# Shaping a minibinder against a SnoaL-like domain

Picture a phenylalanine on a beta strand, with leucines and valines for company and charged residues toward the edges. That was the site on our target, a SnoaL-like domain-containing protein from Rhodobacterales.

Here is the target: MTFDDINKALIDLLEDGKSDTFVSMMSEDFEMLSIHKSSVGAKGKNREEAIEMMNKLETIADADVKCQIQTPDVIVVTHNSVDGEITLAANQIKDGKINKCVYFRGPK

And here is the starting minibinder, 86 residues long: MSEEKKKVKKALKTLLDLLKEYDDDLDELEELLDNPDLSDEEISYVAEKLAEAAFQIFIDNLPPDPEIVKAIFDIRDLAEELFEKQ

Modelled complex:
């Protein structure tokens, strides 16, 4: 699992509205935790709930995905979100899959 | 206090100490965390507020400190065990 793999998956998702690439990279026990600026302990989403959320996302013209950290175990990226916001997503890598994603979203 | 709760409090203290190096105002959260009678609800509140502080520090100081990223994952793993028992 590399940044290039995640970058391709995020472009497919965020610019083209296609979740299939990202879904193929998620483990069976995948969890996603959203920590919004205004969210207090937002409940995590399991694999099925995360797929449902990704299939409802509004597309954006330029995701501007950037690698912030790349290690064998953790890949942290930033990318554009709707309404001029930015997302920081920390992806835990386990057995070649994304096992957990903790993401933060808020104004620049 | 259960062993899971003790581990979560210790992990939250580690995260708080890391965030203090970025000159963030955490005194109120530290006082809550030092309370020996801290409830599970209060632990969740402190965790959420520390995560919010971490995000602000990350955006102001990209790339994020890898030690803070690790501490957040460690807390999340431990919190799963605590919440499963509720």
């Amino acid at each position: 699992m590399t940044f290039d793999d995640i970058n391709k998956a995020l472009i497919d998702l965020l610019e083209d509205g296609k979740s299939d690439t990202f879904v193929s990279m998620m483990s069976e026990d995948f969890e996603m935790l959203s920590i919004h600026k205004s969210s207090v302990g937002a409940k995590g989403k399991n694999r099925e709930e995360a797929i449902e959320m990704m299939n409802k996302l509004e597309t954006i013209a330029d995701a501007d995905v950037k690698c912030q950290i790349q290690t064998p175990d953790v890949i942290v990226v930033t990318h554009n979100s709707v309404d001029g916001e930015i997302t920081l997503a920390a992806n835990q890598i386990k057995d070649g899959k994304i096992n957990k994603c903790v993401y933060f979203r808020g104004p620049k | 206090m259960s062993e899971e709760k003790k581990k979560v409090k210790k992990a939250l203290k580690t995260l708080l100490d890391l965030l203090k190096e970025y000159d963030d105002d955490l005194d109120e959260l530290e006082e809550l965390l030092d309370n020996p009678d801290l409830s599970d609800e209060e632990i969740s509140y402190v965790a959420e507020k520390l995560a919010e502080a971490a995000f602000q520090i990350f955006i102001d100081n990209l790339p994020p400190d890898p030690e803070i990223v690790k501490a957040i994952f460690d807390i999340r793993d431990l919190a799963e065990e605590l919440f499963e028992k509720q």

Nothing was measured in a laboratory; every structure and binding effect was a computational prediction.

That phenylalanine was target F104, and the binder faced its sheet with helix 3, helix 4 and the loop between them. A script chose the mutations, and each variant was built on, and compared with, the current lead.

## 1. A51M/R76E

Binder A51, on helix 3, rested against target I35, while R76, on helix 4, touched target L33 and formed a salt bridge with E31. Predicted binding was improved, and this variant became the current lead. M51 still met I35, and E76 kept L33 without the salt bridge. Methionine may have covered I35 more fully, but we cannot credit either mutation alone.

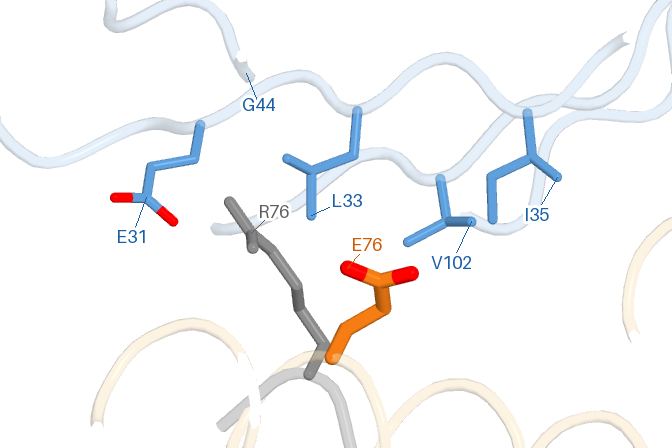
R76E near target E31, L33 and V102, with the old side chain gray, the new one orange and target residues blue. In every panel, a dashed line is a polar contact in that particular model; only those that persist from model to model count as bonds in the text.

## 2. P63V/I72L

Binder P63, in the loop, lay against target Q68, and I72, on helix 4, against F104. The variant scored far below the current lead and was dropped. It had no reliable docked position, so contacts could not explain why.

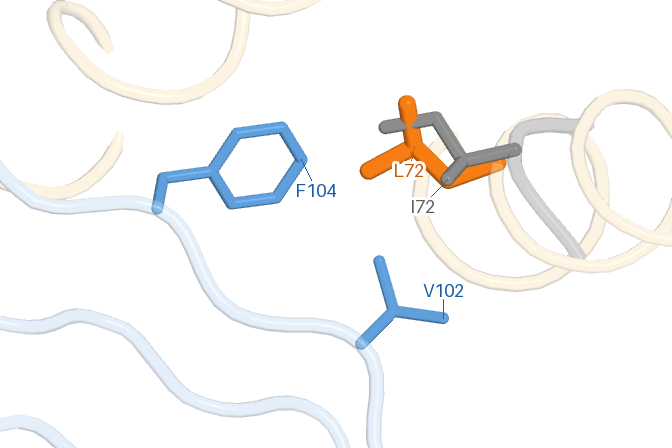
I72L beside target V102 and F104.

## 3. L62A

Binder L62 reached from the loop to target Q68 and T78. With alanine, predicted binding was sharply reduced, and leucine stayed. A62 only grazed Q68, and binder E80 lost its salt bridge to target K100. New contacts elsewhere, with target V74 and V40, apparently could not replace the leucine's packing.

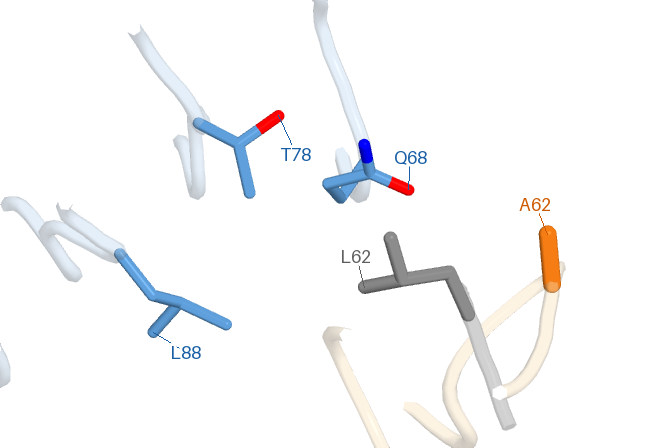
L62A with target Q68, T78 and L88.

## 4. Q56R

What about binder Q56, on helix 3, which had no lasting contact with the target? The arginine variant outperformed the current lead in silico and replaced it. R56 had no regular partner either, although binder I59 now met target K108, and binder F83 met A42. The benefit may have been indirect.

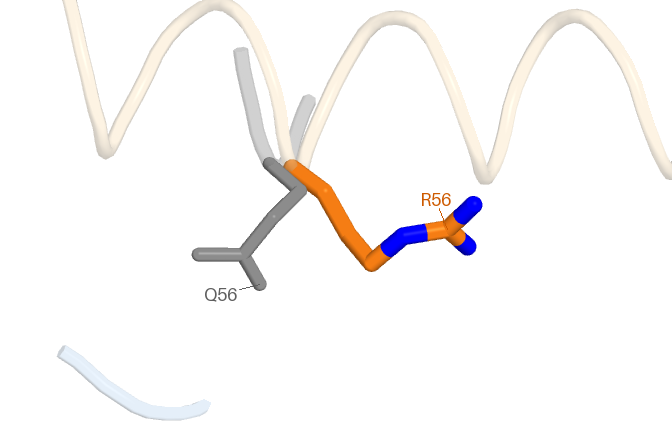
Q56R, with no target residue near enough to draw.

## 5. E80R/F83E

On helix 4, binder E80 paired with target K100 but sat near the like-charged E31, while F83 touched A42. The mutations were predicted to be neutral together and were not kept. R80 leaned on E31, and E83 brushed target K43. Relief of repulsion perhaps offset the lost contacts.

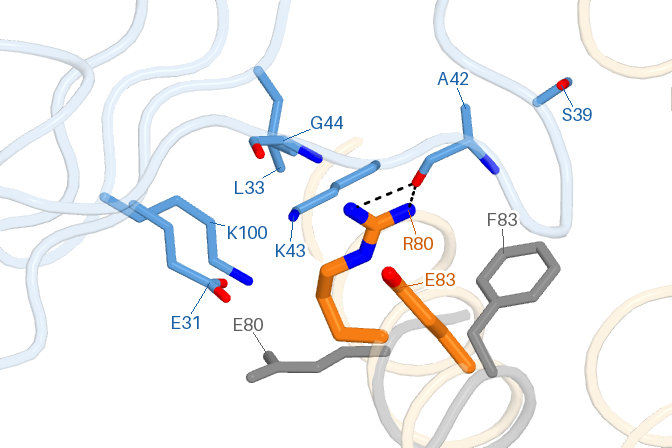
E80R/F83E among target E31, A42, K43 and K100.

## 6. L62F/F73W

Binder L62 touched target Q68 and T78, while F73, on helix 4, nestled among target V74, A90, N91, Q92, K100 and V102. This variant underperformed badly in silico and was set aside. The binder sat differently, with F62 on target K100 and V102, and W73 against H36, K37 and V40, hydrogen-bonded to the I35 backbone. One or both larger side chains probably did not fit the original arrangement.

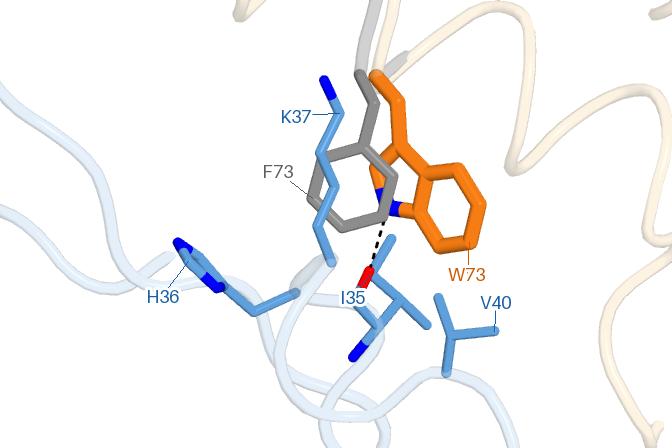
F73W near target I35, H36, K37 and V40, with the old binder laid onto the new pose.

## 7. L62D/F73Y

Take the same binder positions again, L62 by target Q68 and T78, and F73 by A90 and its neighbors. The pair was predicted to be strongly deleterious, and the current lead stood. No dependable binding mode emerged. A charge at 62 or a hydroxyl at 73 could have been costly to bury.

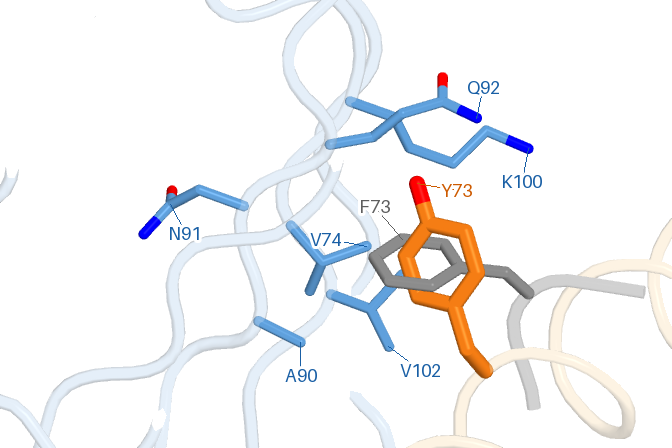
F73Y among target V74, A90, Q92 and V102.

## 8. I59Y

Binder I59, on helix 3, contacted target I86 and K108. Tyrosine scored far below it and was not retained. Yet Y59 hydrogen-bonded to the backbone of target I86 and G106 and lay against L88, F104 and G106, while binder F55 shifted toward target I35, L88 and V102. The contacts alone did not explain the loss; perhaps the ring was too bulky here.

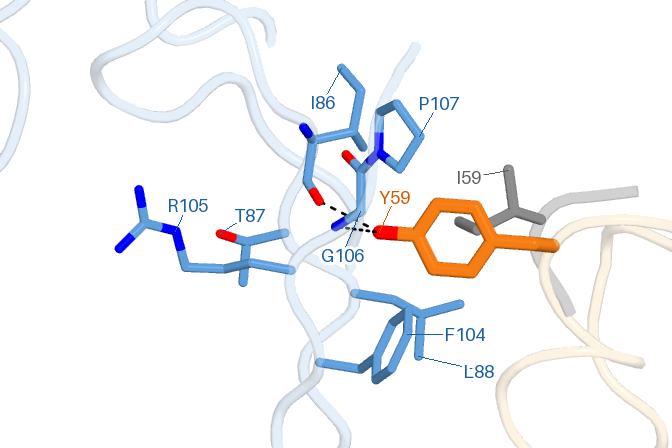
I59Y with target I86, L88, F104 and G106.

## 9. E48R

Binder E48, earlier on helix 3, rested on V40 in a target loop. Predicted binding was essentially unchanged by the charge reversal, so glutamate remained. R48 only skimmed target H36; helix 4 picked up target I35 and V40 and released A42. Charge at this position seemed to matter little.

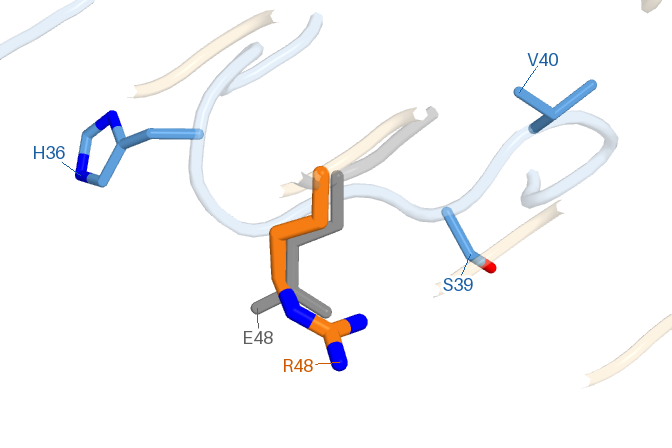
E48R near target H36, S39 and V40.

## 10. F55Y/F73Y

Here two binder phenylalanines each gained a hydroxyl: F55, which lay across target F104, R105 and G106, and F73, seated by A90 and V102. Predicted binding was greatly reduced, and neither mutation went forward. The binder could not be placed with confidence. One or both sites may have preferred a wholly nonpolar ring.

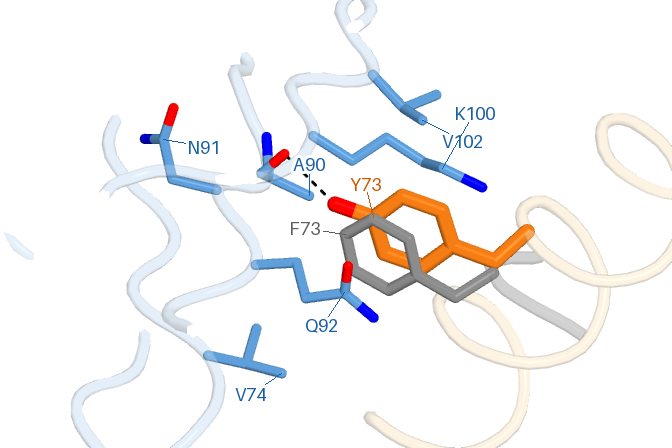
F73Y beside target A90, N91, K100 and V102.

## 11. F55E

Now binder F55, the helix 3 partner of target F104, R105 and G106, changed by itself. The variant scored far below the current lead and was discarded. E55 touched target H36 and F104, while binder I59 lost I86 and K108. A carboxylate was probably a poor substitute for an aromatic ring on this greasy surface.

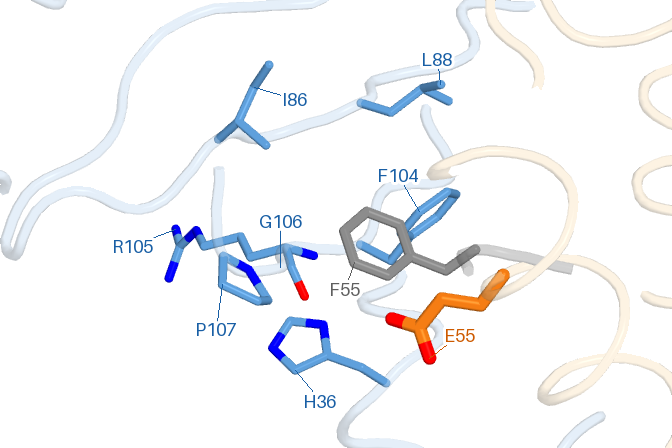
F55E with target H36, F104, R105 and G106.

## 12. F73Y/E76S

Binder F73 sat among target V74, A90 and their neighbors, and E76, a turn away, touched L33 and V102. In silico the variant underperformed by a wide margin, leaving the current lead in place. Y73 hydrogen-bonded to the backbone of target A90, Q92 and K100 but lost V74 and N91; S76 traded its packing for a hydrogen bond to K100. Polar groups must shed water to make such bonds, and these may not have repaid that cost.

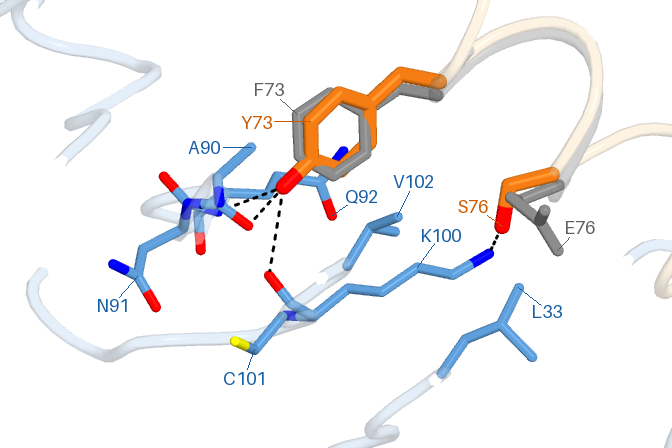
F73Y/E76S among target L33, A90, Q92, K100 and V102.

## 13. F55M/P63R

Binder F55 covered target F104 through G106, and P63 met Q68. Changing both was predicted to be highly deleterious, so both stayed. No convincing complex formed in the model. Losing the flat ring, the rigid proline or both might have been responsible.

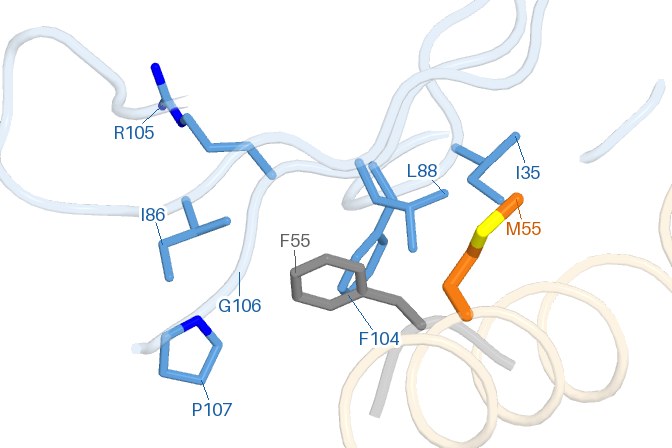
F55M near target I35, L88 and F104.

## 14. P64L

The next binder proline, P64, sat against target Q68 and I69. Leucine scored far lower and was rejected. L64 scarcely reached I69, and its neighbors slipped too, with L62 losing target T78 and P63 losing Q68. Proline restricts the backbone, so it likely held this loop in shape.

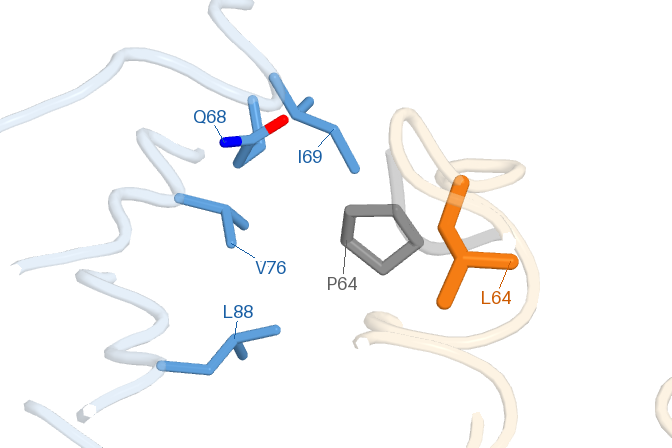
P64L beside target Q68, I69 and V76.

## 15. S44P

Binder S44, on helix 3, made only glancing contact with target S39. Proline was predicted to be neutral and was not adopted. P44 did settle against target V40, but that peripheral contact apparently added little.

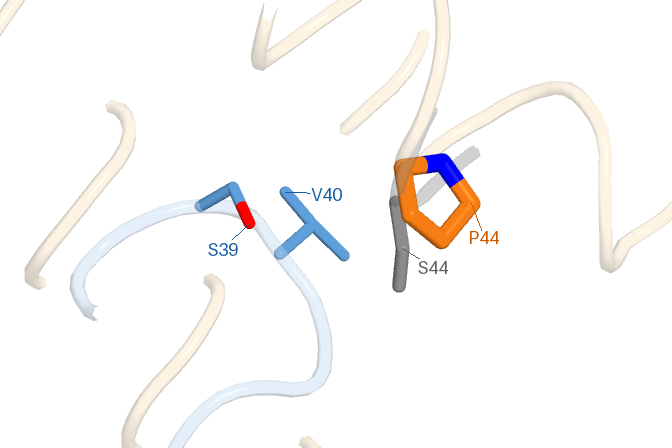
S44P with target S39 and V40.

## 16. E52K/E76L

Binder E52, on helix 3, had no consistent partner, while E76 lay on target L33 and V102. The variant scored above the current lead and took its place. K52 reached target I35 and H36, L76 kept L33 and V102, and binder F55 exchanged R105 and G106 for I35, L88 and V102. Leucine plausibly suited its nonpolar partners better, and lysine offered a long chain for packing, but their contributions were not separated.

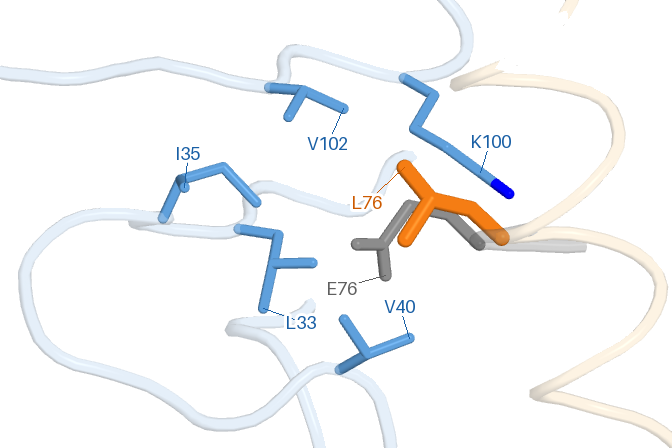
E76L near target L33, I35 and V102.

## 17. K52R/I59Y

Binder K52 now touched target I35 and H36, and I59 touched I86, L88 and F104. Predicted binding was reduced, and the current lead held. R52 met target I35 and K37, hydrogen-bonding to the K37 backbone. Y59 bonded to the backbone of G106 and P107 but left L88. Tyrosine may again have fitted poorly, though arginine could have contributed.

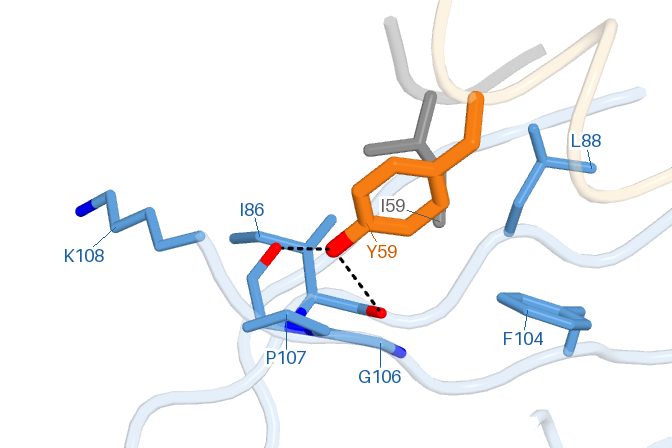
I59Y among target I86, F104, G106 and P107.

## 18. L62T

Binder L62 still rested on target Q68 and T78. Threonine underperformed heavily in silico and was not kept. T62 had no sustained contact, binder P63 lost Q68, and F73 lost target V74. Like alanine, threonine was probably too short to fill the space.

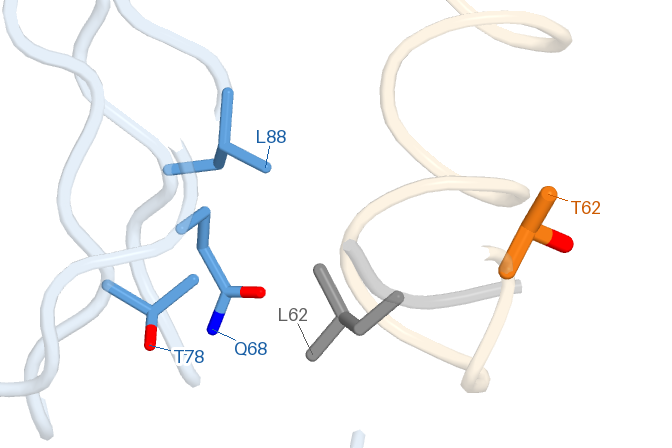
L62T with target Q68, T78 and L88.

## What this target wants from a binder

The best design was variant 16, carrying A51M/E52K/Q56R/R76L relative to the start. It scored far above the starting design, with a confidently predicted interface.

Here is its sequence: MSEEKKKVKKALKTLLDLLKEYDDDLDELEELLDNPDLSDEEISYVAEKLMKAAFRIFIDNLPPDPEIVKAIFDILDLAEELFEKQ

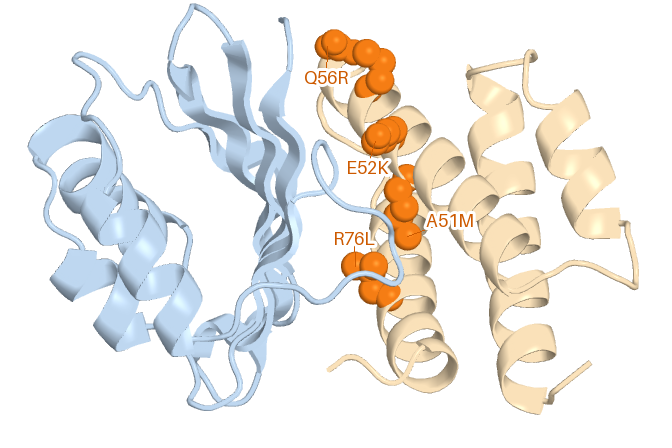
The whole final complex, with the target pale blue, the binder pale orange and side chains that differ from the start as orange spheres.

So what did the predictions favor? First, nonpolar side chains across the target's sheet. Binder F55, F58 and I59 covered the patch around target L88 and F104, V69 met V76, and F73 sat among V74, A90 and V102. Every variant that replaced F73 fared far worse, although each carried another mutation too.

Second, they favored the original loop, with leucine at binder position 62 reaching target Q68 and T78, and proline at 64 against Q68 and I69. Proline at 63 probably helped, but was never changed alone.

Third, the gains came around that core. The favored binder had methionine at 51 and lysine at 52 by target I35, and leucine at 76 on L33 and V102, each introduced as part of a pair. Arginine at 56 helped alone, and in the final model it hydrogen-bonded to the backbone of target P107. Binder D77, never varied, supplied a salt bridge to K100.

The predictions argued against a negative charge at 55, tyrosine at 59, a shorter side chain at 62, giving up the proline at 64 and, less certainly, a larger or more polar ring at 73. At this site, they preferred well-fitted nonpolar packing to extra hydrogen bonds in the core.